Biochemist: A tryptophan sits in a loop near the start of the target chain, beside a stretch of strands. The protein is the head-to-tail stopper from Corynebacterium, and its partner is a 67-residue minibinder.

Target: MIWQTPLRVVKAGREPDPYNPKGGKLTLDPDNGATLQDEEFLVECQPVELAEDTAAGTRVHTRTSWQVITRPGAHIDGLDATDGVLVDGIDGVLEIVGEIGRVNHDRLGHDEFTVTRWEG

Starting binder: MSKIKLTEEQEENLLIVLPTLHKFKYQIENGIYSEFSERIFNEFKKAMLELIDGDEELFEIIFEQYQ

Backbone model:
Amino acid sequence: MIWQTPLRVVKAGREPDPYNPKGGKLTLDPDNGATLQDEEFLVECQPVELAEDTAAGTRVHTRTSWQVITRPGAHIDGLDATDGVLVDGIDGVLEIVGEIGRVNHDRLGHDEFTVTRWEG
Amino acid sequence: MSKIKLTEEQEENLLIVLPTLHKFKYQIENGIYSEFSERIFNEFKKAMLELIDGDEELFEIIFEQYQ
């Protein structure tokens, strides 16, 4: 079966900040300013590895990440690169790495992006 | 050589999906997540074929031309 992995959007929010009426820093914590949306999107999701460089320029640490893609003709509406996601079968809020690849077309359009663990 | 002339809409649709098809074909050819990549490739190929009346010969010509 393909296109069976549920995904829910976590809209980024702002932590309460007594010195800024519009709120403080961005957060993906639904208990502290972010909003977990109810709508589920069906996707495919595959673990991948992201390499990270140290300050010395040596490639160290392989960071567990996931590639996410929607079916032809589907999009995750309302998702921005500053938002996060919850994916069925993966614990915790995931943050988006880089930009969301979007192909806009009614029958062939889709979204594709990479996510990794959000570290708070 | 293709014997079917594409409409403007068919041509636009084919060009839109080709980058996605080539990405997953590259992954398949290099052994990168090949089972996952093959499933995704086949789904997008299927969607593209529905727009060109299932013409697999035409698909192959266009896919090879826009590498």
């Amino acid at each position: 079966m393909i296109w069976q992995t549920p995904l829910r959007v976590v809209k980024a929010g702002r932590e309460p900040d007594p010195y800024n009426p519009k709120g403080g820093k961005l957060t993906l914590d639904p208990d502290n300013g972010a909003t977990l949306q109810d709508e589920e999107f069906l996707v495919e999701c595959q673990p991948v590895e992201l390499a990270e460089d140290t300050a010395a320029g040596t490639r160290v640490h392989t960071r567990t990440s996931w590639q996410v893609i929607t079916r032809p003709g589907a999009h995750i509406d309302g998702l921005d690169a500053t938002d996060g996601v919850l994916v069925d079968g993966i614990d915790g809020v995931l943050e988006i790495v880089g930009e969301i690849g979007r192909v806009n077309h009614d029958r062939l359009g889709h979204d594709e992006f990479t996510v990794t663990r959000w570290e708070g | 050589m293709s014997k079917i002339k594409l409409t403007e809409e068919q041509e636009e649709n084919l060009l839109i999906v080709l980058p996605t098809l080539h990405k997953f074909k590259y992954q398949i050819e290099n052994g990168i997540y090949s089972e996952f990549s093959e499933r995704i490739f086949n789904e997008f190929k299927k969607a593209m074929l529905e727009l060109i009346d299932g013409d697999e010969e035409l698909f192959e010509i266009i896919f090879e031309q826009y590498q």

How do the two meet?

Structural biologist: The binder's first helix lies along target His105, Leu108, His110 and Glu112, while its second covers that tryptophan, Trp3, along with Glu44, Ile69 and Pro72. All the structures and outcomes here come from computational prediction of the interface, not from measurement.

Biochemist: What does Phe24Ser do in the binder's first helix?

Structural biologist: The design underperforms the parent sequence in silico by a wide margin and is dropped. Phe24 rests against target Gln67 and Ile69, whereas the serine version has no reliable predicted pose. A small polar side chain probably cannot replace the ring's cover over Ile69.

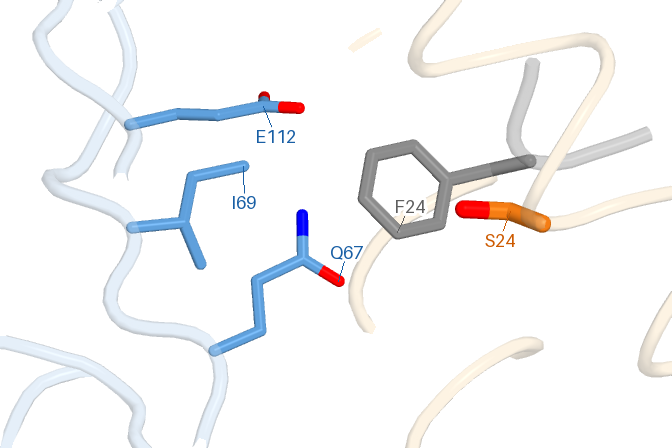
Phe24Ser near target Gln67, Ile69 and Glu112, with the old side chain gray, the new one orange and target residues blue. Here and below, any dashes link polar atoms that lie close in one sampled model; the text counts only contacts that most of the models share.

Biochemist: What about Asn13Asp in the first helix with Phe36Trp in the second?

Structural biologist: This pair outperforms in silico and becomes the parent sequence. Asp13 keeps the hydrogen bond to target His105 but leaves Leu108. Like the phenylalanine, Trp36 touches target Glu44 and Gln46, but it also reaches Gln67 and Ile69 and hydrogen-bonds to Glu44, while binder Arg39 loses its salt bridge to Glu44. The larger ring plausibly helps, though neither mutation is tested alone.

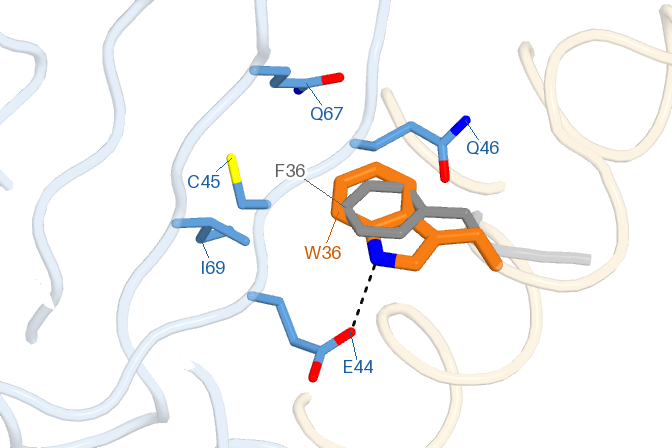
Phe36Trp with target Glu44, Cys45, Gln46, Gln67 and Ile69.

Biochemist: And Ile40His, in the second helix?

Structural biologist: It falls far below the parent sequence in silico. Histidine touches the same target residues, Trp3, Glu44 and Ile69, but a polar ring may suit this largely greasy spot poorly. Although binder Arg39 regains its salt bridge, Thr20 loses its hydrogen bond to target His110.

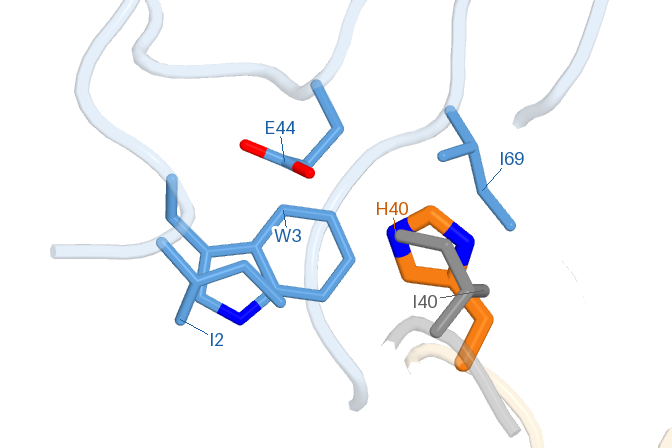
Ile40His among target Ile2, Trp3, Glu44 and Ile69.

Biochemist: How does Val17Ile fare in the first helix?

Structural biologist: It outperforms the parent sequence in silico and is carried forward. Both side chains lean on target Leu108, and binder Asp13 packs less against His105. The contacts show no obvious gain, so a snugger hydrophobic fit from the extra carbon is only an inference.

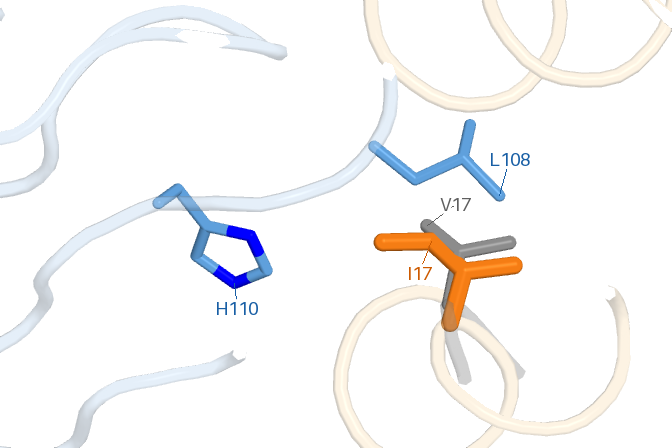
Val17Ile beside target Leu108 and His110.

Biochemist: Suppose Thr20Met comes with Glu43Val, one in each of those helices?

Structural biologist: That design underperforms severely in silico, with no dependable placement on the target. In the parent sequence, Thr20 hydrogen-bonds to target His110, and Glu43 lies against Ile2 and Trp3, hydrogen-bonding to the latter. Neither new side chain can make those bonds, but the blame cannot be divided.

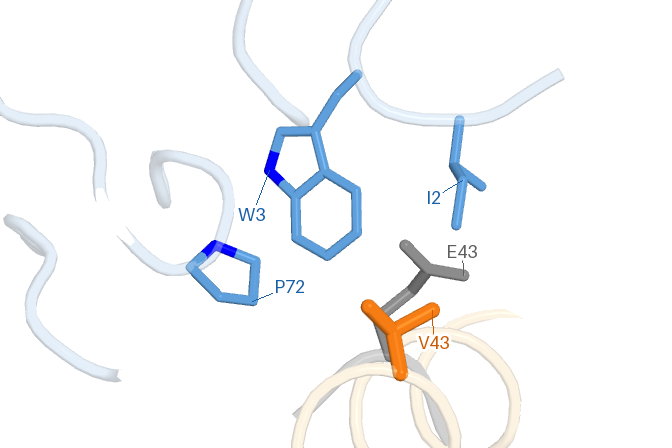
Glu43Val near target Ile2, Trp3 and Pro72.

Biochemist: What happens with Thr20Ile and Lys23Asn, a helical turn apart?

Structural biologist: In silico, they do much worse than the parent sequence. Ile20 still touches target His110 but has no hydroxyl to bond with it. Asn23, shorter and uncharged, gives up the lysine's salt bridge to target Glu112 and finds no lasting partner. Either loss could matter.

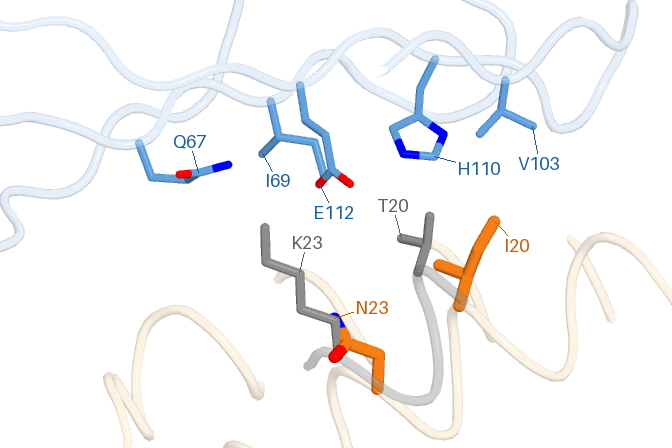
Thr20Ile and Lys23Asn with target Gln67, Ile69, Val103, His110 and Glu112.

Biochemist: And Asp13Asn together with Phe24Ala?

Structural biologist: The pair underperforms heavily in silico. The restored Asn13 touches target His105 without the aspartate's hydrogen bond, and Ala24 no longer reaches Ile69. Given the serine result, I suspect the missing ring, though the mutations are not separated here.

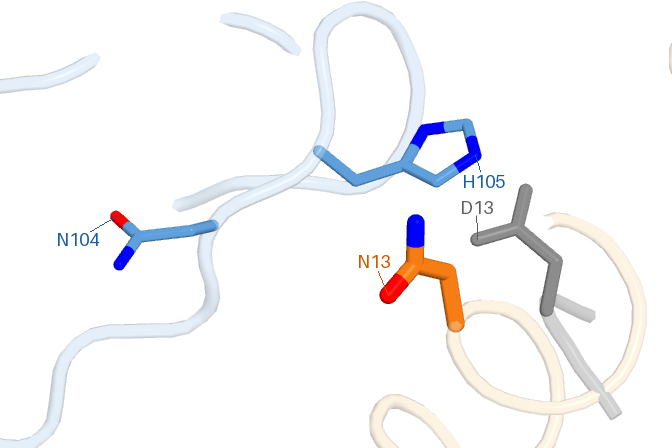
Asp13Asn beside target Asn104 and His105.

Biochemist: What comes of Thr20Ala with Phe44Tyr in the second helix?

Structural biologist: A large drop in silico, and no trustworthy pose. Binder Phe44 normally nestles among target Trp3, Ile69, Pro72 and His110, where an added hydroxyl may be hard to accommodate. Alanine also removes the hydrogen bond from Thr20 to His110, so the cause stays open.

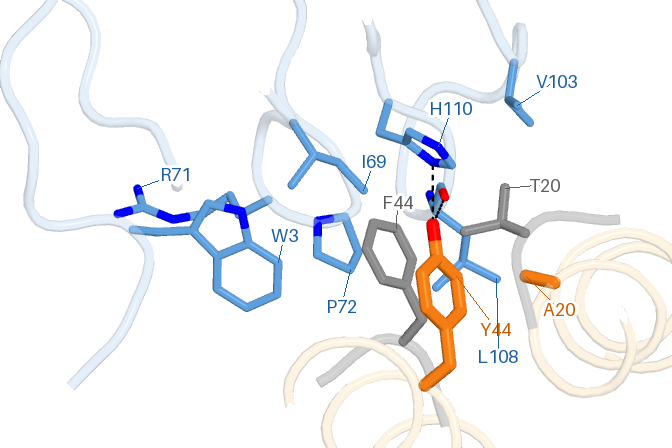
Phe44Tyr and Thr20Ala with target Trp3, Ile69, Pro72 and His110.

Biochemist: How about the neighboring mutations Lys23Gly and Phe24Gln?

Structural biologist: Together they underperform the parent sequence badly in silico. Neither new residue holds a steady contact, so the salt bridge to target Glu112 and the packing at Ile69 both go. Binder Trp36 also leaves target Gln67, and glycine may weaken the helix itself.

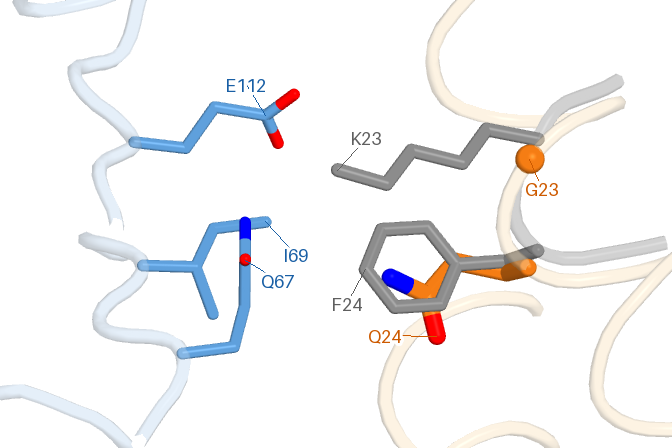
Phe24Gln and Lys23Gly near target Gln67, Ile69 and Glu112.

Biochemist: What does Leu14Ile do in the first helix?

Structural biologist: It underperforms in silico, though less drastically. Leu14 only grazes target Leu108, and isoleucine makes no persistent contact. So small a difference hardly explains the result; branching near the backbone may suit this helical position less well.

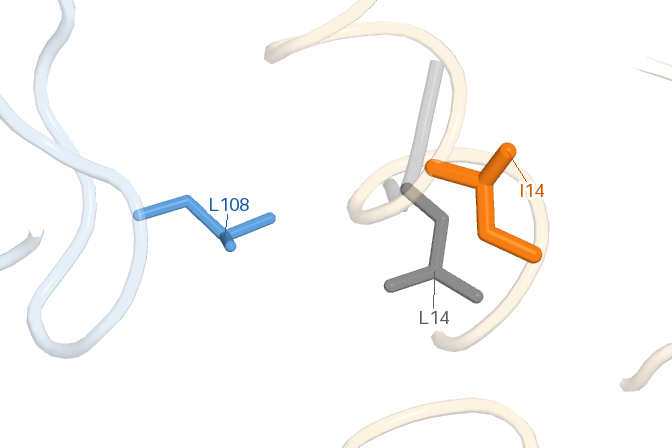
Leu14Ile near target Leu108.

Biochemist: And Phe24Val combined with Phe44Leu?

Structural biologist: The parent sequence far outperforms this design in silico. Both original rings touch target Ile69, and with smaller aliphatic side chains in their place, the prediction finds no convincing way to dock. Lost hydrophobic surface is a likely reason.

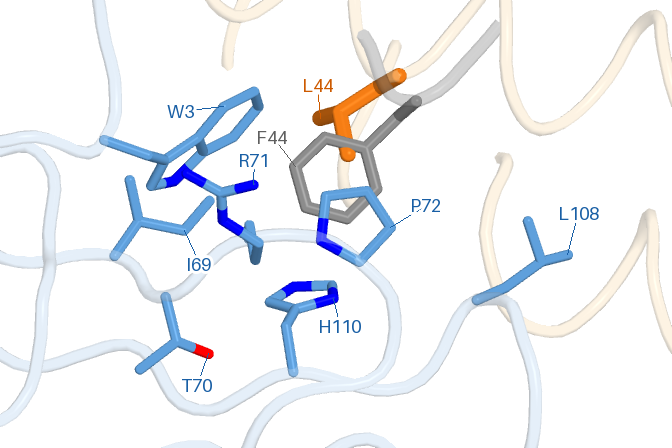
Phe44Leu among target Trp3, Ile69, Pro72 and His110.

Biochemist: What about Tyr33Val, in the binder's loop, with Leu58Ala in its third helix?

Structural biologist: The design outperforms in silico, so both mutations join the parent sequence. Tyr33 touches target Gln46 and Val48, while valine keeps only Gln46. Position 58 has no steady contact with the target before or after. Binder Asp13 packs against target His105 again, but the contacts do not really explain the gain or assign it to either mutation.

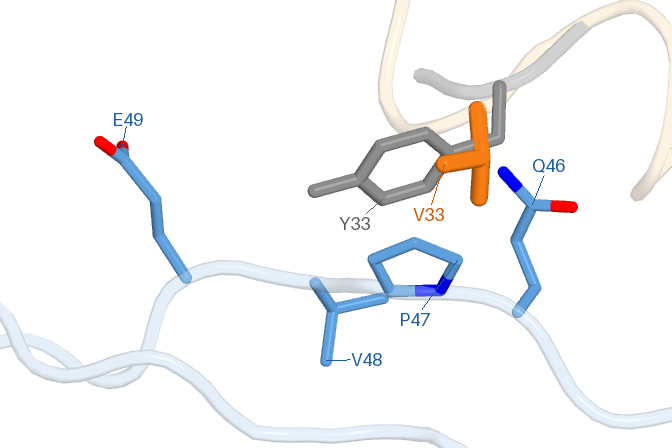
Tyr33Val beside target Gln46, Pro47, Val48 and Glu49.

Biochemist: From there, how do Val33Leu and Phe44Thr perform?

Structural biologist: Far worse than the parent sequence in silico, without a credible pose. Val33 touches only target Gln46, whereas Phe44 spans Trp3, Ile69, Pro72 and His110. A small polar threonine seems unlikely to fill that space, though the leucine may contribute too.

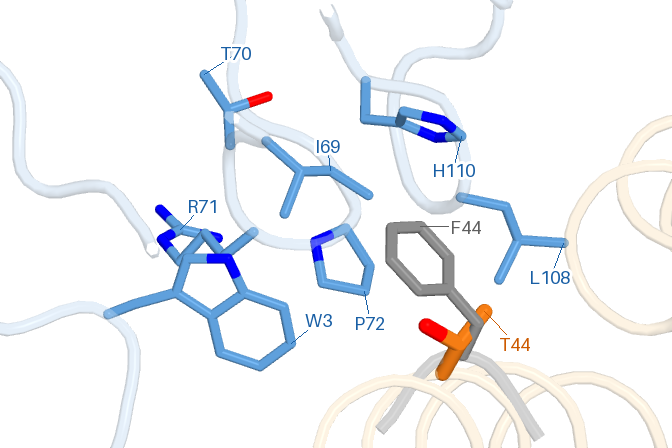
Phe44Thr among target Trp3, Ile69, Pro72 and His110.

Biochemist: What does Phe44Leu do by itself?

Structural biologist: Alone, it underperforms in silico, though not drastically. Leucine keeps target Pro72 but loses Trp3, Ile69 and His110, and binder Glu43 loses its hydrogen bond to Trp3. That suggests hydrophobicity is not enough, and the ring's size and shape matter.

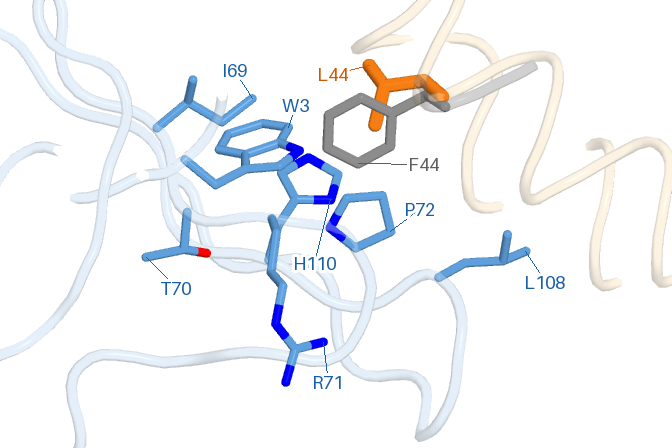
Phe44Leu with target Trp3, Ile69, Arg71, Pro72 and His110.

Biochemist: And Ile16Tyr, in the first helix, with Ile40Arg?

Structural biologist: They underperform sharply in silico, leaving the binder's placement uncertain. Ile16 only brushes target Val103 and His105, while Ile40 sits against Trp3, Glu44 and Ile69. A long, charged arginine may fit poorly there despite the nearby glutamate, echoing the histidine result, but the tyrosine's share is unknown.

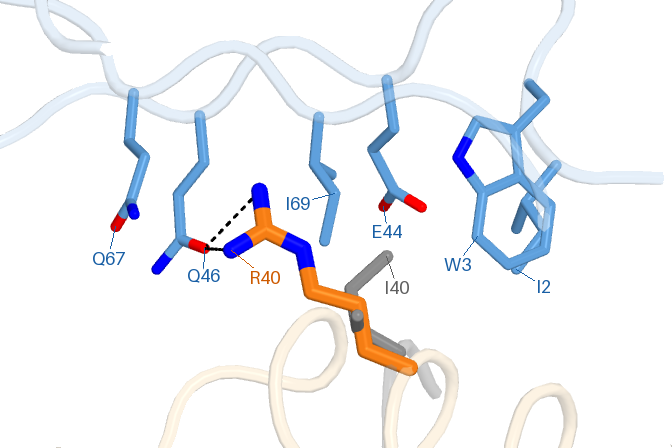
Ile40Arg among target Ile2, Trp3, Glu44 and Ile69.

Biochemist: What happens with Phe24Tyr?

Structural biologist: It roughly matches the parent sequence in silico and is not adopted. Tyrosine keeps target Ile69 and trades Gln67 for packing and a hydrogen bond at Glu112. Keeping the aromatic ring appears sufficient, and the added bond brings no net advantage.

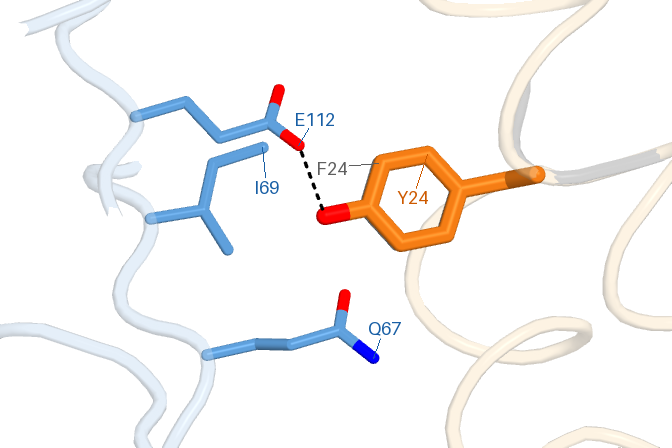
Phe24Tyr with target Gln67, Ile69 and Glu112.

Biochemist: How about Val33Ile with Glu43Asp?

Structural biologist: This design underperforms in silico and is set aside. Ile33 adds target Val48 to the contact with Gln46. Asp43 keeps the hydrogen bond to target Trp3 but loses the packing against Ile2 and Trp3. Glutamate's extra length may be useful, although neither mutation is isolated.

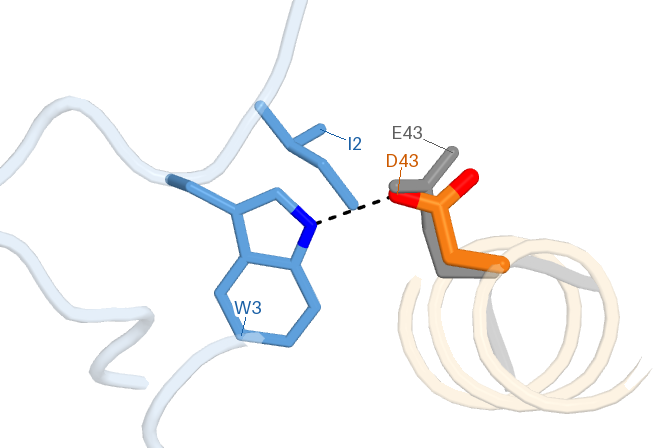
Glu43Asp beside target Ile2 and Trp3.

Biochemist: Which design comes out best overall?

Structural biologist: The one carrying Asn13Asp, Val17Ile, Tyr33Val, Phe36Trp and Leu58Ala. It far outperforms the starting binder in silico, and its interface is predicted with confidence.

Final binder: MSKIKLTEEQEEDLLIILPTLHKFKYQIENGIVSEWSERIFNEFKKAMLELIDGDEEAFEIIFEQYQ

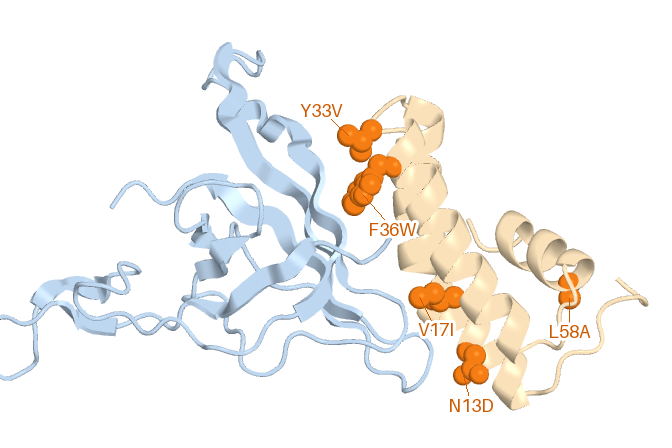
The whole final complex, with the target pale blue, the binder pale orange and side chains that differ from the start as orange spheres.

Biochemist: So what does this target want from a binder?

Structural biologist: The predictions favor a hydrophobic center around target Trp3, Ile69 and Pro72, met by phenylalanine at binder position 44, isoleucine at 40 and phenylalanine or tyrosine at 24. Isoleucine is preferred to valine at 17, against target Leu108, and leucine to isoleucine at 14.

Other preferences rest on paired mutations and are less certain. They include binder Trp36 across target Glu44, Gln46, Gln67 and Ile69, and Val33 at Gln46. The best design also pairs binder Asp13 with target His105, Thr20 with His110, Lys23 with Glu112 and Glu43 with Trp3.

The predictions argue against losing the rings at binder positions 24 and 44, putting a polar or charged residue at 40, or stripping the polar partners from target His110 and Glu112. Nor do they reward every added contact: the salt bridge from binder Arg39 to target Glu44 returns in several much poorer designs and is absent from the best.